The target is a protein of the fumarylacetoacetate hydrolase family from Eubacteriales. Its site combines a helical surface, including L30, S47, E48, Q50, L51, Y54 and K62, with loop residues such as D31, M32, D33, S45, Q58 and I63.

Target sequence: MRLVTYEIEHKSGLGVISKDGRWIYPLTSLDMDYKTMQELIENISDSEKQLLDYASGQDPYKIKGAAPMEEVCLKAPIPYPKQDVICLGVNYMAHAEESARYKKEEFNGERPFAIYFSKRVNRATAPGEGIPSHQDIVKDLDYEAELAVIIGREASHVPASQVKDYIFGYTIINDVSARTLQTQHKQWYFGKGLDGFLPMGPCIATVDELQYPPHVQIQSRVNGELRQDSNTRLLIFDIDHIVSELSQGMTLKAGTIIATGTPAGVGMGFNPPRFLKPGDVVECTIEGIGTIANKVMD

The binder is a 74-residue miniprotein that meets this site with two helices.

Starting binder sequence: MAALLRARRAVQKKLRVVEKKFRAAMAVSIELRDSSPEEDRRGFENAMRVFRPVMKLLRQNNRLKRQIERLRRQ

The predicted pose of the binder on its target:
Amino acid sequence: MRLVTYEIEHKSGLGVISKDGRWIYPLTSLDMDYKTMQELIENISDSEKQLLDYASGQDPYKIKGAAPMEEVCLKAPIPYPKQDVICLGVNYMAHAEESARYKKEEFNGERPFAIYFSKRVNRATAPGEGIPSHQDIVKDLDYEAELAVIIGREASHVPASQVKDYIFGYTIINDVSARTLQTQHKQWYFGKGLDGFLPMGPCIATVDELQYPPHVQIQSRVNGELRQDSNTRLLIFDIDHIVSELSQGMTLKAGTIIATGTPAGVGMGFNPPRFLKPGDVVECTIEGIGTIANKVMD
Amino acid sequence: MAALLRARRAVQKKLRVVEKKFRAAMAVSIELRDSSPEEDRRGFENAMRVFRPVMKLLRQNNRLKRQIERLRRQ
């Protein structure tokens, strides 16, 4: 099933997207009164998941308050993450080669250790919301389409073979980056964490919605032009590795968001570079999840 | 603490019973999807009705879970 945080007539709620993608069914119509996606992730039972998945296949006339998708305003599924997003740097081979070129570094074709970094977020940016360009301090704004994994239950010392049992689902993020700030300060935290730099959505696709491990197309477009076009099967460190490794030293709480990396085709990877500017529309698409689109603002 | 843990185990035992009934109602509802529209609707409505006791016990279990967590943080 695909779960959303949405707003209609200035009232926010949780919903499930119908199997045909045309409707949003309010969770309150199924007697589920979770206030936030975070609360839902922490408390939802298997029986409730079964009911939601079953209800998502029903005709809209059976679901009180069913709303056409075009009549709602989608929000980021998790608008206020409890912690920074855990991110993978350079986790696709073609992006590793791309990155080495524009950094003028050699790359030997091997990645012995995952690169982890923290992405600060006060509030995730909704589908269709503007991305602030921060032009007073940013000249080289960039996009990064990423599959994000959402932890469904507390994970500590998890073997790689058991990781699927701890995953709630997946969403799309755009790991928006200010490239000079990212590298100039040696730690990527500043360049990755400016306000508006975490577009997220359009939904959470629960773990059963995709084959595990997910081998899905991942794409980005700027003003309709294809920029990134890859597949999550090409992750250097897969979801099993990432979650297992992190869980050996940290407790991954329910609602923890892990961005798994971006493929080749970021703006900085072009010659000459193709950075975002005000007025540009960035789309990130992942097969089986959907598309988010955001306009860069002044 | 011991009283809260006993109360939660009692709720979880009842929950297993009503969840079994719900899964059976869901299986019937799934089989009726290819039947007449009236039979399909009745199957769905019956599954929703059987789920109501499950939801009641889930809310009770969640309240006890939160009380236990609050005490463990003191």

Every structure and every change in binding described here comes from computation, not experiment. Swaps always refer to binder residues. Each variant is built on the running best and compared with it, beginning with the starting design.

The predicted effect of M26->F on binding is negative. In the starting design this methionine on the first helix rests against the target's Y54. The variant has no reliable modelled pose, so its contacts are unknown, though a rigid ring may fit here less easily than a flexible chain. The starting design remains the running best.

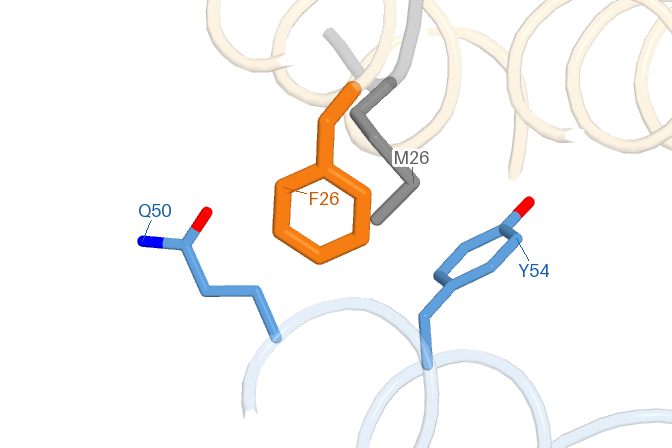
M26->F near the target's Q50 and Y54, with the old side chain in gray, the new one in orange and target residues in blue. Each close-up shows one of several predicted models, with close polar atoms joined by dashes; the description keeps to bonds found in a majority of the models.

The binder bearing E19->I + F51->Y is predicted to engage the target far less tightly than the running best does. E19, on the first helix, hydrogen-bonds to the target's S47, which isoleucine's side chain cannot do. F51, on the second, lies among the target's M32, S47, E48 and L51, where an added hydroxyl might be awkward to bury. The variant's pose is uncertain and neither swap can be singled out. Both are dropped.

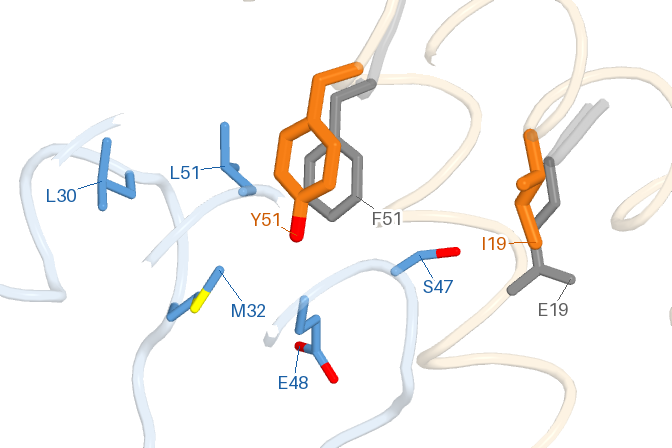
E19->I + F51->Y, shown with the target's L30, M32, S47, E48 and L51.

For R23->F + M55->R, the computed effect on binding is strongly favorable. On the first helix, R23 only grazes the target's Q50, whereas phenylalanine lies against both S47 and Q50. On the second, position 55 leaves the target's M32 and E48 and reaches D31, an acidic partner well suited to arginine. Broader packing and better charge matching may both contribute. The pair is carried forward in the new running best.

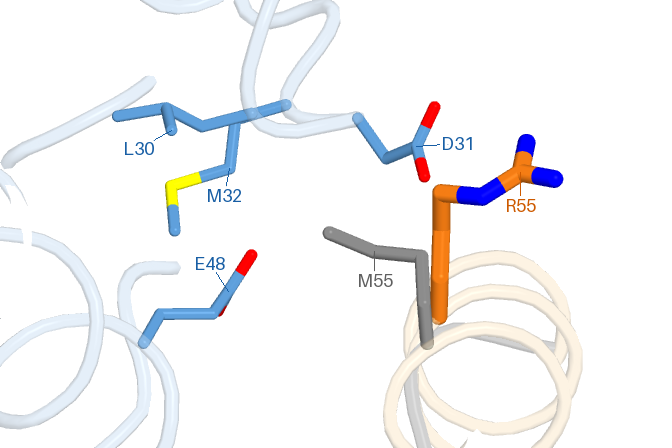
M55->R, shown with the target's L30, D31, M32 and E48.

Here's what R41->K does to this binder: it leaves predicted affinity about unchanged. Either side chain at this second-helix position merely brushes the target's Y61, and the positive charge is preserved, so there seems little to gain or lose. R41 stays.

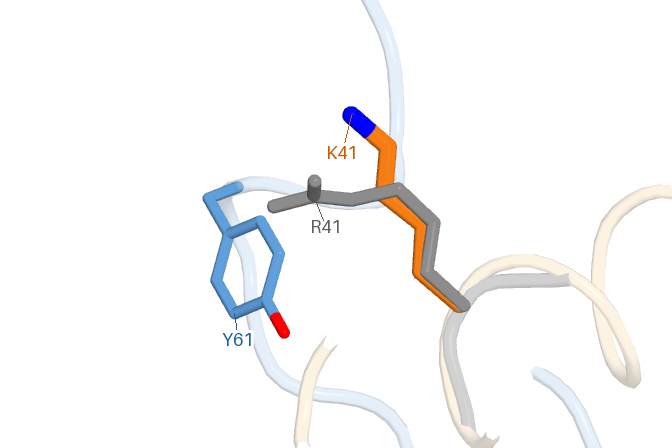
R41->K beside the target's Y61.

With L58->E, binding is expected to fall far below that of the running best. The leucine, on the second helix, nestles against the target's S45 and E48. Glutamate forms hydrogen bonds to the target's S45 and S47, but brings its negative charge close to E48, and the binder's F22 loses touch with S47. Repulsion and the loss of a nonpolar side chain probably outweigh the new bonds, a reminder that added hydrogen bonds need not mean a better interface. The swap is discarded.

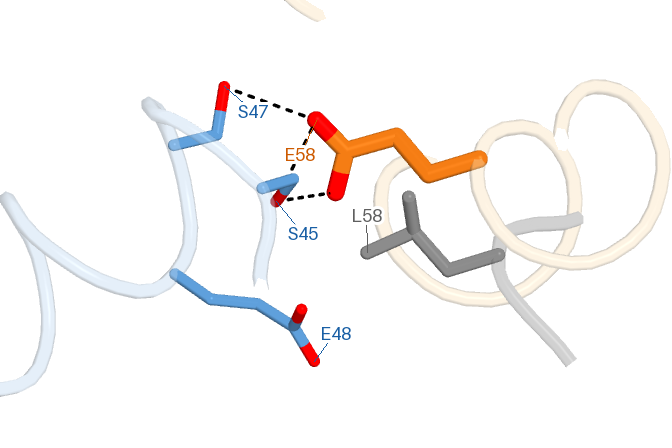
L58->E among the target's S45, S47 and E48.

The predicted effect of I30->K + L58->F on binding is neutral. Lysine leans on the target's Y54 as isoleucine does, presumably through its hydrocarbon stem. Phenylalanine keeps the target's S45 and trades E48 for N43. Elsewhere, the binder's M26 and N62 lose contact with the target's Q50 and N43 respectively, and the binder's K65 loses its hydrogen bond to the backbone of target E42. Position 58 appears to accept another nonpolar residue, although the two swaps could be offsetting each other. Neither is kept.

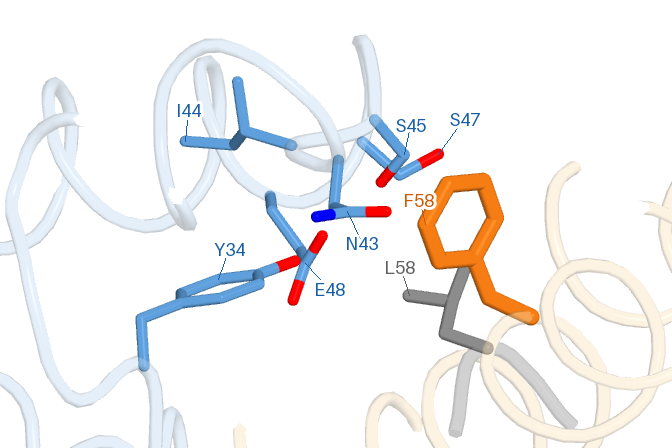
L58->F, shown with the target's Y34, N43, S45 and E48.

The binder bearing F44->G + F51->W is expected to hold the target much less tightly than the running best does. F44, on the second helix, spans the target's Y54, Q58, K62 and I63; glycine retains only a faint touch on Y54 and also tends to destabilize helices. Tryptophan keeps the target's E48 and L51, adds S47 and hydrogen-bonds to the backbone of L30. Further along the helix, the binder's L58 and N62 each lose a contact. The space left by F44 is the likelier cause, but this pair cannot prove it. The running best stands.

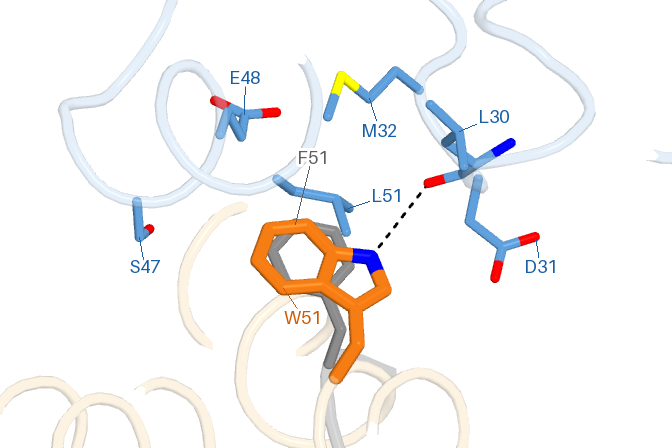
F51->W, shown with the target's L30, S47, E48 and L51.

For V50->A, the calculated effect on binding is favorable. Neither residue at this second-helix position makes lasting contact with the target. The binder's A47 now meets the target's Y54, but its F22 and N62 lose contacts, and its D40 comes near the like-charged target D59. These mixed changes do not explain the gain; alanine's preference for helices, or a small shift in how the binder sits, might. The variant becomes the running best.

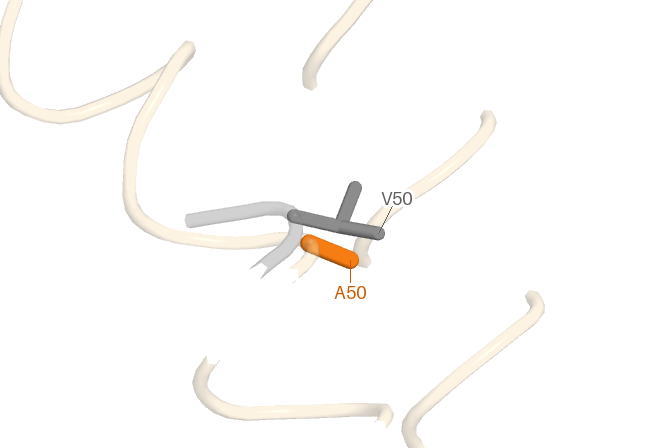
V50->A, with no target residue close enough to be drawn.

Here's what M26->L + R59->W does in the model: it lowers affinity. M26 reaches the target's Q50 and Y54, while the shorter, branched leucine reaches only Y54. R59, on the second helix, forms a salt bridge with the target's D33, which tryptophan scarcely contacts. Either loss could be responsible, and a few contacts gained elsewhere apparently fail to compensate. Both swaps are set aside.

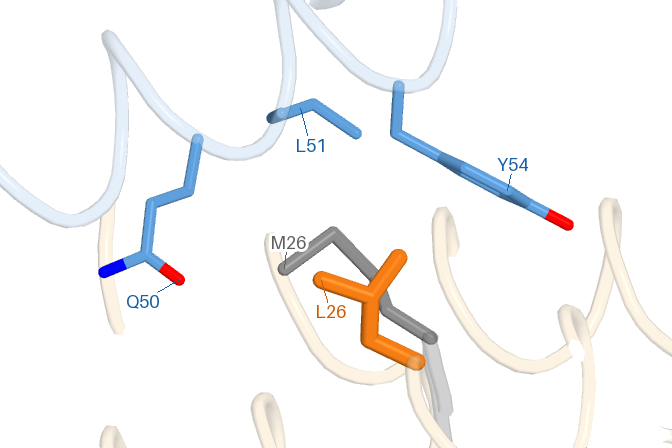
M26->L, shown with the target's Q50, L51 and Y54.

Once E19->F + M26->Q is introduced, binding is expected to decrease sharply relative to the running best. Phenylalanine still touches the target's S47 but cannot supply glutamate's hydrogen bond. Glutamine keeps the target's Y54 and loses Q50. The binder's F23 also comes away from the target's S47 and Q50, and the binder's S29 loses its packing against Y54. This suggests that the first helix is seated less well, though the blame cannot be divided between the swaps. Neither is retained.

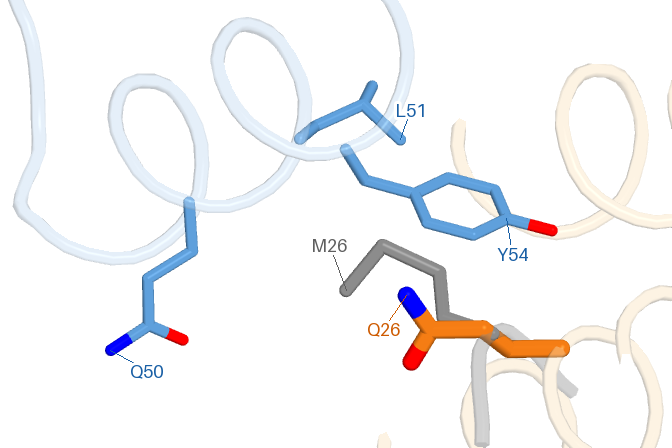
M26->Q, shown with the target's Q50, L51 and Y54.

The modelled effect of R41->K + F44->L on binding is strongly negative. Position 41 still only skims the target's Y61. Leucine at 44 holds on to the target's Y54 and K62 but misses Q58 and I63, and the binder's A47 separates from Y54. Since R41->K alone was neutral in an earlier design, suspicion falls on the missing ring. The running best is unchanged.

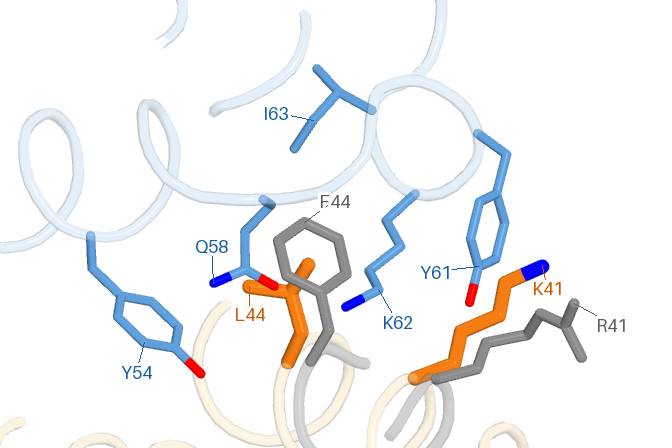
R41->K + F44->L, shown with the target's Y54, Q58, Y61, K62 and I63.

The binder bearing P37->A is predicted to engage the target about as tightly as the running best does. This position, near the start of the second helix, has only marginal contact with the target's Y61 either way. Proline is often tolerated in a helix's first turn, so replacing it may offer little. P37 stays.

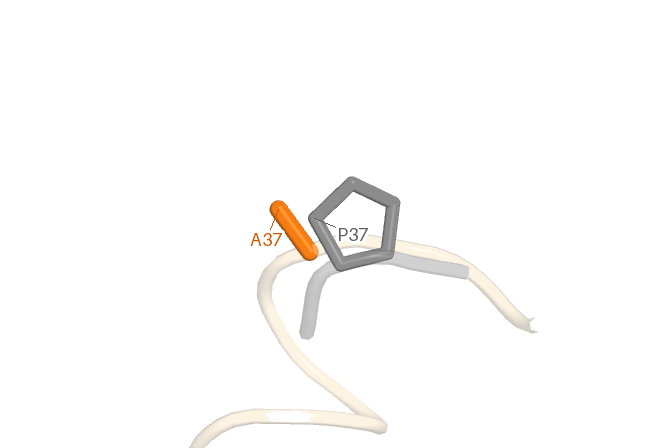
P37->A, with no target residue near enough to appear.

For M48->L + F51->W, the computed effect on binding is essentially null. M48, on the second helix, contacts the target's L30 and L51, whereas leucine hardly reaches L51. Tryptophan at 51 keeps the target's E48 and L51 and exchanges D31 for S47. The larger ring may make up for the shorter neighbor, or both swaps may be harmless. Its tolerance here also points toward glycine as the trouble in F44->G + F51->W. The pair is not adopted.

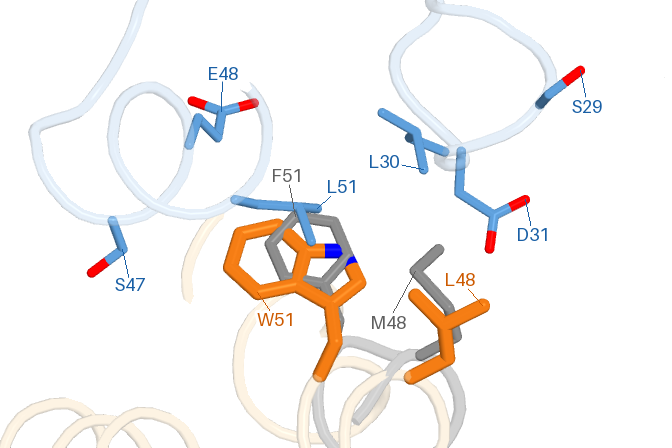
M48->L + F51->W, shown with the target's L30, D31, S47, E48 and L51.

Here's what F44->L does on its own: it greatly lowers predicted affinity. Again the leucine contacts the target's Y54 and K62 but not Q58 or I63, and the binder's A47 loses Y54. This swap is therefore enough for a large drop without R41->K. Being hydrophobic seems insufficient here; the patch appears to need the reach and flat face of the ring. F44 is retained.

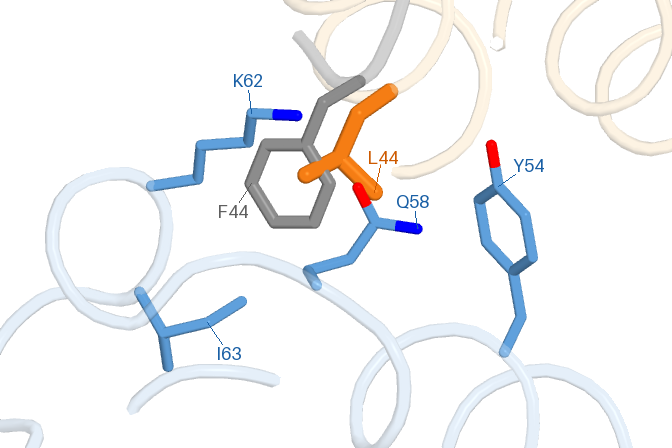
F44->L among the target's Y54, Q58, K62 and I63.

With D40->S + N62->H, both on the second helix, binding is expected to increase relative to the running best. D40 forms a salt bridge with the target's K62 but also sits near the target's acidic D59. Serine hydrogen-bonds to that same lysine without the like-charge conflict. The binder's N62 has no stable partner, whereas histidine settles against the target's Y34 and N43. The binder's F22 and F23 gain contacts with the target's S47 and D46 respectively, and a hydrogen bond to target Y54 is lost from the binder's S29 while another forms through the backbone at its position 44. Relieved repulsion and added packing are both plausible causes, and both swaps are kept.

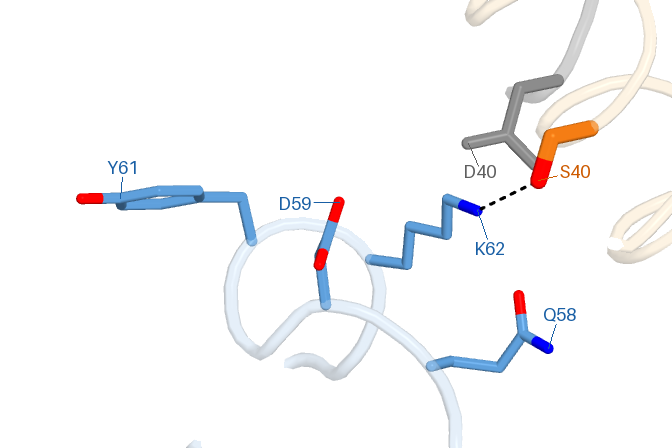
D40->S, shown with the target's Q58, D59, Y61 and K62.

The best design overall carries R23->F + D40->S + V50->A + M55->R + N62->H. It is predicted to bind far better than the starting design, with a confidently modelled interface.

Final binder sequence: MAALLRARRAVQKKLRVVEKKFFAAMAVSIELRDSSPEESRRGFENAMRAFRPVRKLLRQNHRLKRQIERLRRQ

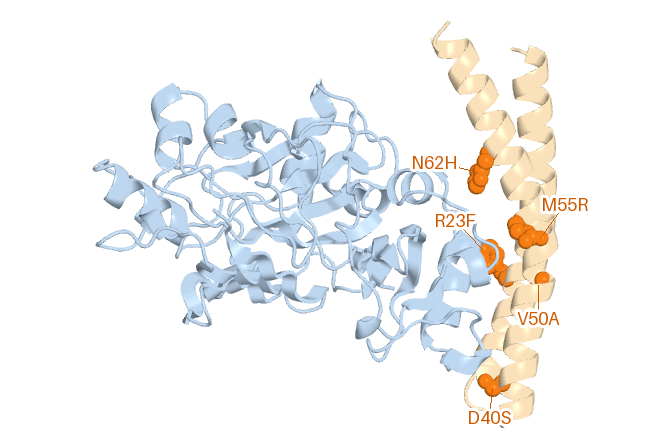
The final complex, with the target in pale blue, the binder in pale orange and the side chains that differ from the start as orange spheres.

For this target, the predictions favor a nonpolar center bordered by well-matched polar groups. The clearest preference is for phenylalanine at binder position 44, against the target's Q58, K62 and I63. They also favor keeping flexible M26 on the target's Q50 and Y54, an aromatic ring at 51 over the target's L51, and a nonpolar residue at 58 beside the target's S45 and E48.

With evidence only from paired swaps, they favor E19 bonding to the target's S47, F23 covering the target's D46, S47 and Q50, and arginines at 55 and 59 forming salt bridges with the target's D31 and D33. The same caution applies to neutral S40 by the target's K62 and to H62 by the target's Y34 and N43. Alanine is preferred to valine at binder position 50, while the swaps tried at 37 and 41 matter little. The predictions argue against shrinking the side chain at 44, putting phenylalanine at 26, and placing negative charge near the target's E48 or, less certainly, D59.